# Changing a minibinder against a phage-related protein

The target was a phage-related protein from Pseudomonadota: MYKILYMTQPQPEKSIYWIGSSLDDLKEFPADVKKHFGFELHAIQHGTEPAQWKPIPNWGTGVIELKYKDSSGAYRVVYVAKFRHAIYILHSFQKKTQQTAKPDVEIIKARYKEIALLEEQYEQD

The starting binder had 67 residues: EEEEEEAEELARLLYAAINEYYKVDDPEEKERAVDIIREVVARASKLSESYARFFRSLFETFEAIAQ

A model of the two together, with the target as the first chain:
């Protein structure tokens, strides 16, 4: 159950930006998984620490992996939240092995580079 | 205080309605859950702006993922 405490301490919210197919991929998950990540992303948008997360700086500075597991499988949502105005959702996938599959890592790294360049240009303007 | 208590009650109602949406399979039951969600967001719009944005953003995130 998500904590309602973060709602009673209102904070500035960040915009959520879905990169590539990350939203479409998430929408294909089972109902309970979609529900979980929906609440988690909203909490993160308002500055609240998610329940199960891991920083993965090898994929990019500020890259974080959200984790959820139930009887249907293990699921991941990877995002970047180091920017003041935004959270960028890089990739949503079901984890089928202990290590993240190489194609998923390559997707994450590619999308991270695109965002980093765009945000660098934003900061100069 | 009184606004914080109403915001907490609205949050509980919104959480329950979103949970019901994902729990039921019948389209009419899902529609009723969405109607409750809209009602909660409408009531929350009368609170301070930071609370109103909290509820609106939760609804927007729900809509994006659930449809």
């Amino acid at each position: 159950m998500y904590k309602i405490l973060y709602m009673t301490q209102p904070q500035p919210e960040k915009s959520i930006y879905w990169i590539g197919s990350s939203l479409d991929d998430l929408k294909e998950f089972p109902a309970d998984v979609k529900k979980h990540f929906g609440f988690e992303l909203h909490a993160i948008q308002h500055g609240t620490e998610p329940a199960q997360w891991k920083p993965i700086p090898n994929w990019g500075t500020g890259v974080i992996e959200l984790k959820y597991k139930d009887s249907s499988g293990a699921y991941r949502v990877v995002y970047v939240a180091k920017f003041r105005h935004a959270i960028y959702i890089l990739h949503s996938f079901q984890k089928k092995t202990q290590q993240t599959a190489k194609p998923d890592v390559e997707i994450i790294k590619a999308r991270y580079k695109e965002i980093a360049l765009l945000e660098e240009q934003y900061e100069q303007d | 205080e009184e606004e914080e208590e109403e915001a907490e009650e609205l949050a509980r109602l919104l959480y329950a309605a979103i949970n019901e949406y994902y729990k039921v399979d019948d389209p009419e039951e899902k529609e009723r859950a969405v109607d409750i969600i809209r009602e909660v967001v409408a009531r929350a719009s009368k609170l301070s702006e930071s609370y109103a944005r909290f509820f609106r953003s939760l609804f927007e995130t729900f809509e994006a993922i659930a449809q």

All structures and binding outcomes here were estimated by computation, and none was measured.

## S57R

With S57R in place, the binder was predicted to underperform the starting design, the first baseline. On binder helix 3, serine had hydrogen-bonded to target H42 and H46. Arginine rested against H46 and formed a salt bridge with target E13, which apparently did not make up for the lost hydrogen bonds.

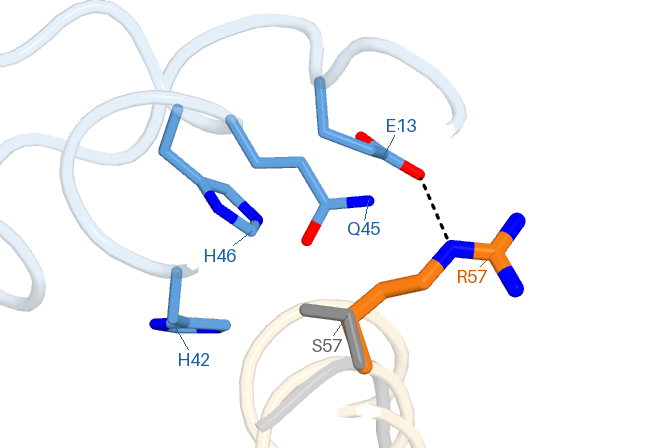
S57R, with the old side chain gray, the new one orange, and target E13, H42, Q45 and H46 blue. Throughout, dashed lines are the polar contacts of just the one model drawn; the text goes by what most predictions agree on, which may be fewer bonds.

## E8F and I65V

E8F with I65V was computed to be strongly affinity-reducing. E8, on binder helix 1, had touched target I4 and M7, while I65, on helix 3, lay against target W18, L26 and K34. The mutant could not be placed reliably, so neither change could be singled out.

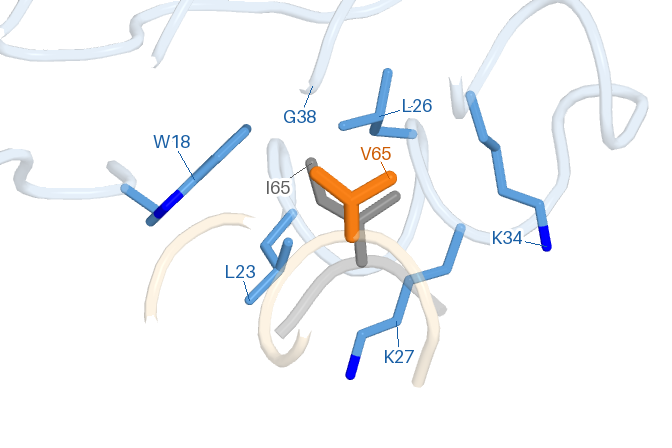
I65V beside target W18, L23, L26 and K34.

## N19D and F54W

Swapping in N19D and F54W gave a stronger predicted binder. On helix 1, aspartate turned a hydrogen bond with target K35 into a salt bridge. On helix 3, tryptophan kept phenylalanine's contacts with target M7, H42 and H46, though not Y6. Charge pairing, the broader ring or both may have helped. Both changes entered the baseline.

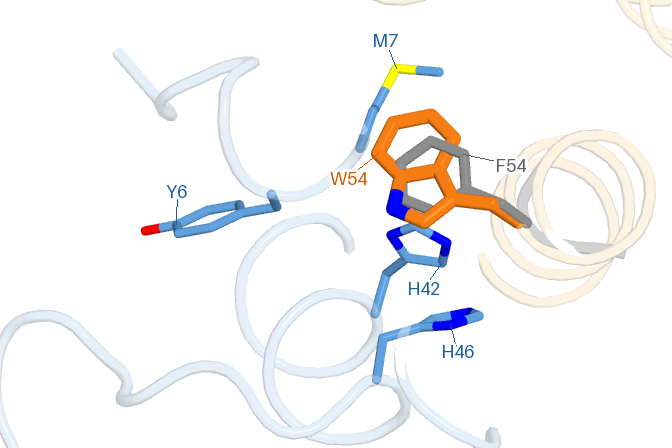
F54W among target Y6, M7, H42 and H46.

## W54F and L58K

The modelled effect of W54F with L58K was highly unfavorable for binding, and no dependable complex emerged. Phenylalanine had already been tolerated at binder position 54, so suspicion fell on L58K, which put a charge where leucine had nestled against target F39 and H42.

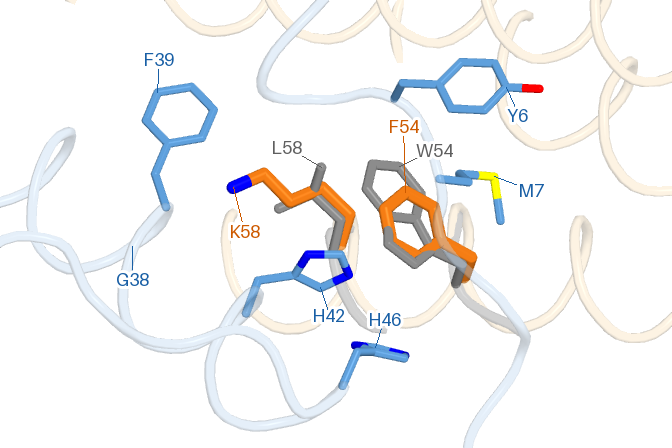
W54F and L58K near target M7, F39, H42 and H46.

## Y22F

Relative to the baseline, Y22F lowered the predicted affinity. Either ring on helix 1 lay against target A31, K34 and K35. Elsewhere, binder F62 gained contacts with target K35, G38 and F39, while binder I65 lost target W18. These shifts did not clearly explain the cost of removing the hydroxyl.

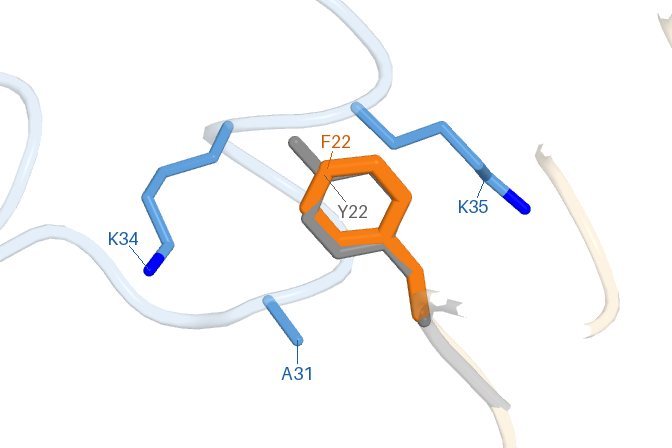
Y22F with target A31, K34 and K35.

## Y51L

Predicted binding after Y51L was far worse than the baseline's. This helix 3 tyrosine had leaned on target M7, and with leucine the binder's placement became uncertain. Methionine often sits well against aromatic rings, a surface that leucine probably could not replace.

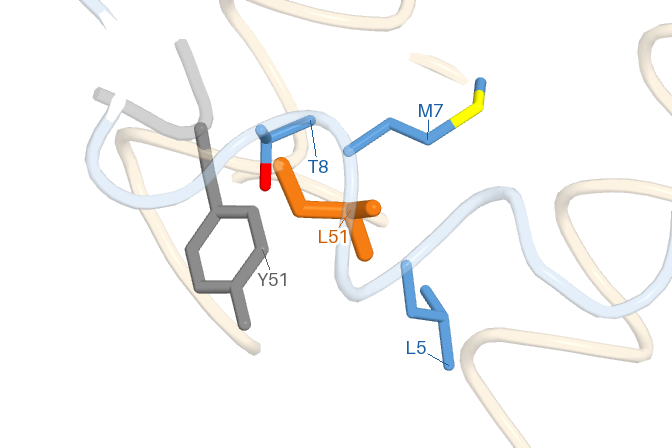
Y51L next to target L5, M7 and T8.

## Y22W and W54H

With Y22W and W54H in place, the binder fell far below the baseline in predicted binding. W22 still met target A31, K34 and K35. H54 hydrogen-bonded to target H46 but gave up M7 and H42, and binder S57 traded its bonds to both target histidines for one to Q45. That disruption seemed the likelier cause, although neither change was tested alone.

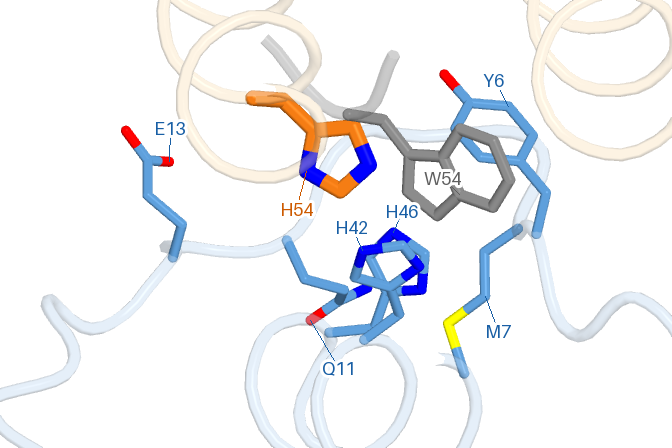
W54H among target M7, E13, H42 and H46.

## Y15F and A64F

The prediction marked Y15F with A64F as sharply affinity-reducing. Y15, on helix 1, had contacted target F39, while A64, on helix 3, only grazed target L23 and K27. Without a trustworthy model of the complex, the missing hydroxyl and the added bulk both remained possible causes.

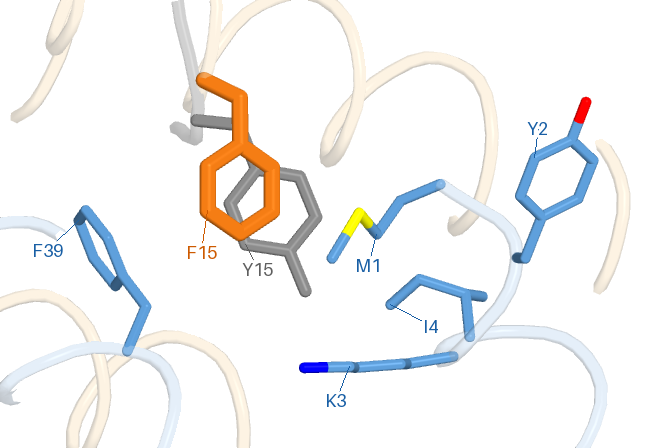
Y15F near target M1, Y2, I4 and F39.

## Y22F and Q67F

Given Y22F and Q67F, the design ended up a stronger binder in the prediction. F22 kept tyrosine's partners, and binder F62 again engaged target K35, G38 and F39. The binder's terminal residue lost its backbone hydrogen bond to target K27 and found no lasting partner, while binder I65 left target K34.

Because Y22F alone had hurt this same baseline, Q67F evidently made the difference, though the contacts did not show how. Both changes were carried forward.

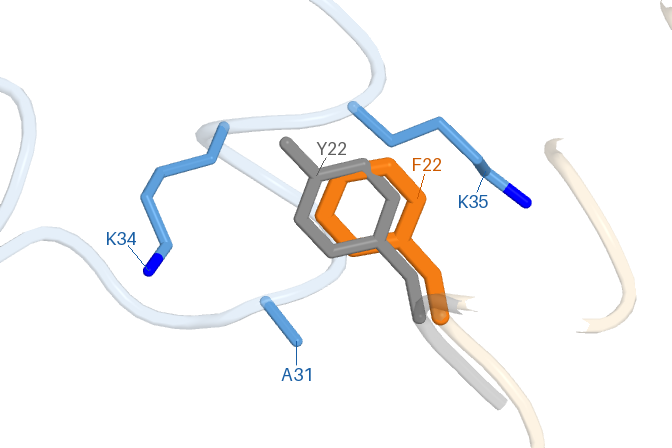
Y22F alongside target A31, K34 and K35.

## R53V and A64P

Together, R53V and A64P had an unfavorable computed effect on binding. Valine lost arginine's salt bridge to target E13, and proline touched target L23 but may have strained helix 3. New contacts from binder T61 to target Q45 and from binder I65 to target K34 apparently did not compensate.

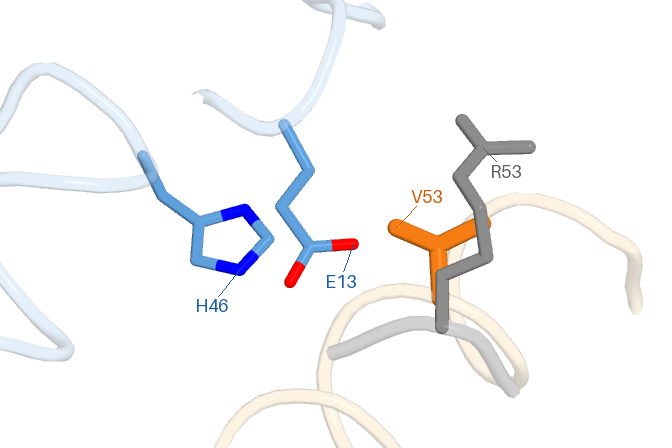
R53V with target E13 and H46.

## F22R and R53K

Compared with the baseline, F22R with R53K greatly lowered the expected affinity and left no reliable bound arrangement. Binder F22 had covered target A31, K34 and K35, so arginine there may have been repelled by the lysines. K53 kept the charge that had paired with target E13, but had a shorter reach.

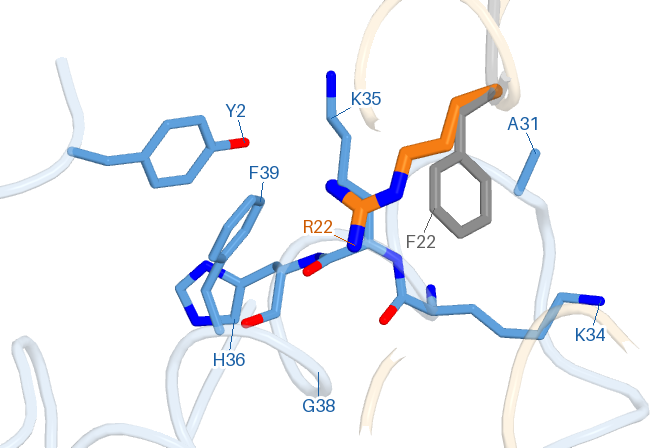
F22R laid onto the earlier design's pose, near target A31, K34 and K35.

## T61L

Modelled binding after T61L was better than that of the baseline. On helix 3, threonine had contacted only target G38, whereas leucine also reached I16, L41 and H42. Glycine leaves room on a helix surface, and the longer nonpolar side chain probably filled it more fully. This mutant became the baseline.

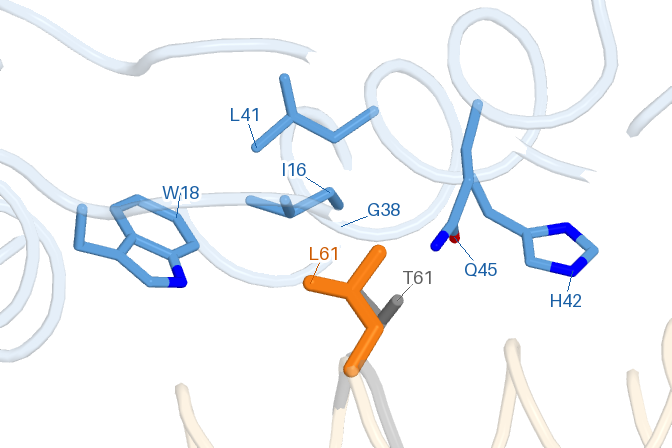
T61L among target I16, G38, L41 and H42.

## L61Y and F62T

Carrying L61Y and F62T, the binder was predicted to trail the baseline badly, with no convincing fit to the target. Tyrosine may have overfilled the space by target G38 and L41, while threonine removed the ring that had covered target K35, G38 and F39. Either could have been responsible.

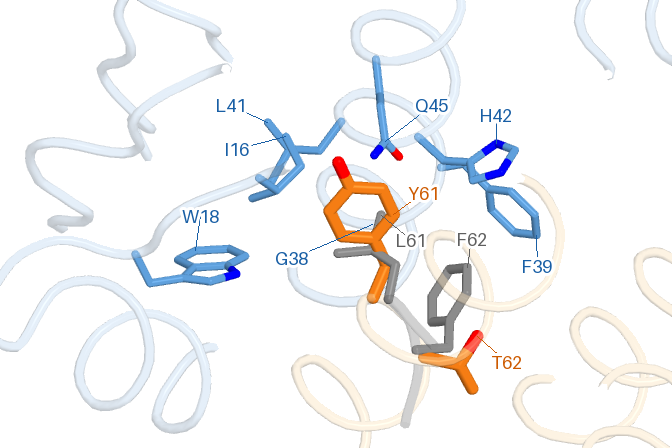
L61Y and F62T near target I16, G38, F39 and L41.

## A42R

A42R was predicted to be roughly affinity-neutral. Neither side chain at this helix 2 position made sustained contact with the target, which probably explained the indifference. Binder E8 picked up a contact with target I4, but the change was not kept.

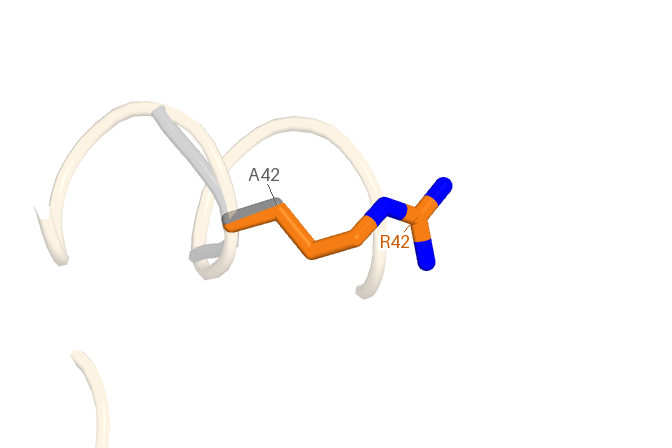
A42R, with no target residue close enough to draw.

## L58P

Swapping in L58P produced a much weaker predicted binder whose position on the target was unresolved. Leucine had pressed against target F39 and H42, with a backbone hydrogen bond to H42. Proline likely sacrificed that packing and distorted helix 3.

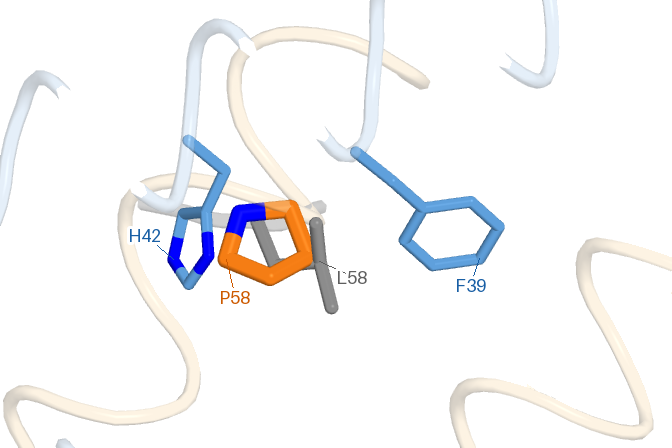
L58P laid onto the earlier design's pose, beside target F39 and H42.

## F22R and Y51F

The predicted effect of F22R with Y51F was very unfavorable for binding, and no credible complex was found. Arginine again replaced a ring beside positively charged target K35. Binder position 51, which had touched target M7 and T8, lost its hydroxyl. Repulsion was a plausible cause, but F22R was never tested alone.

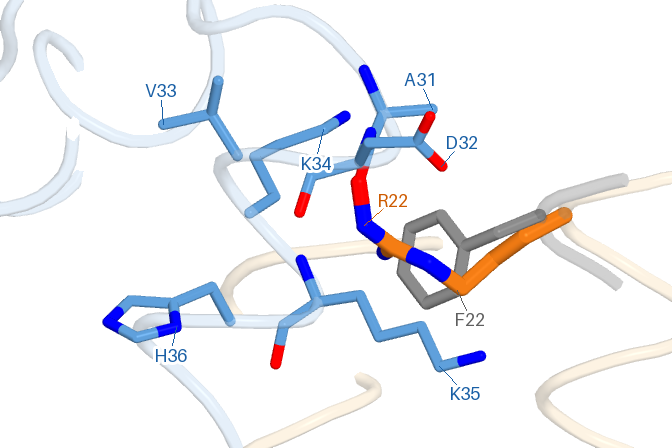
F22R near target A31, D32, K34 and K35.

## A7K and F22V

A7K with F22V lowered the computed affinity far below the baseline's. On helix 1, K7 lost alanine's faint contact with target M7, and V22 reached target A31 but no longer K35. Binder D19 gained packing against K35, while binder R53 parted from target E13. Losing the ring and that salt bridge may both have mattered.

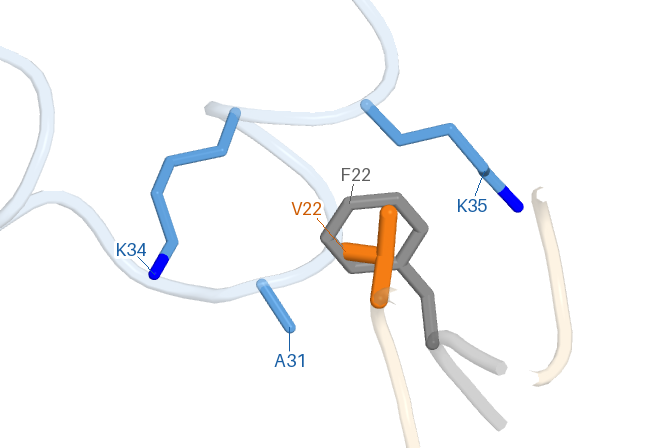
F22V beside target A31, K34 and K35.

## D19F and F22Y

After D19F and F22Y, binding was expected to be much worse than the baseline's. F19 lay against target K35 and F39 but could not form aspartate's salt bridge. Y22 kept target A31 and K35 and had served well earlier, so the lost charge pair was the likelier explanation.

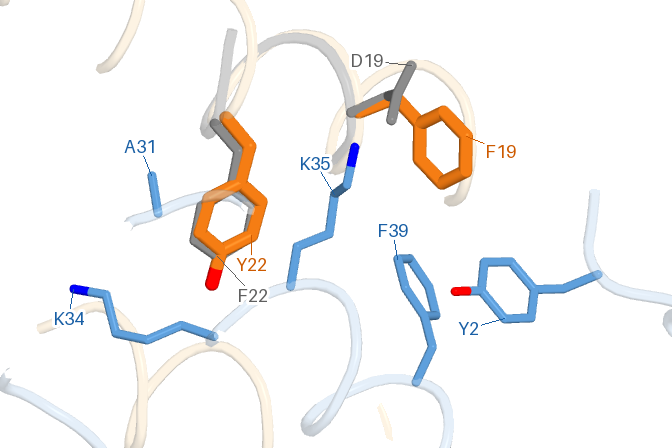
D19F and F22Y with target A31, K34, K35 and F39.

## What this target wants from a binder

The best design combined N19D, Y22F, F54W, T61L and Q67F. It had a confidently modelled interface and was predicted to bind far better than the start.

Its sequence was: EEEEEEAEELARLLYAAIDEYFKVDDPEEKERAVDIIREVVARASKLSESYARWFRSLFELFEAIAF

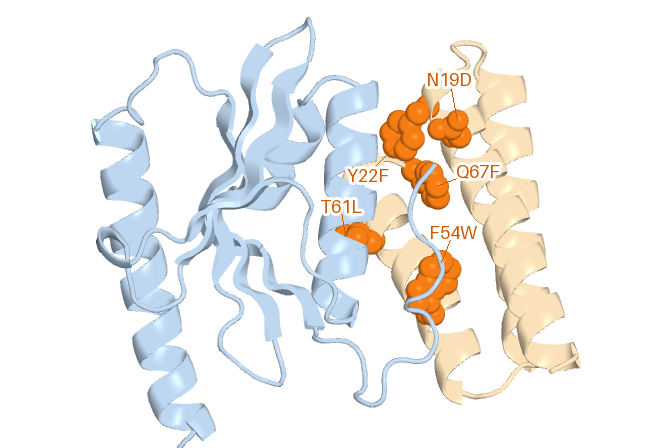
The final complex, with the target pale blue, the binder pale orange and side chains that differ from the start as orange spheres.

The predictions favored an interface carried by binder helices 1 and 3. On helix 1, they preferred an acidic residue at 19 facing target K35 and an aromatic ring at 22 over target A31 and K35, with binder Y15 and I18 against target F39.

On helix 3, they favored the large aromatics Y51 and W54 around target M7, and nonpolar L58, L61 and F62 along the target helix bearing G38, F39 and H42. Binder I65 extended this surface to target W18, L23 and L26. The preferred polar partners were a small serine at 57 for target H42 and H46, and arginine at 53 for target E13. Phenylalanine at 67 helped alongside F22 without an evident contact.

Mutants fared worse in prediction when they brought positive charge to binder position 22 or 58, put proline in helix 3, shrank the interface aromatics or removed the salt bridges, though many of those changes came in pairs. The clearest single gain came from leucine at 61, which extended nonpolar packing around target G38.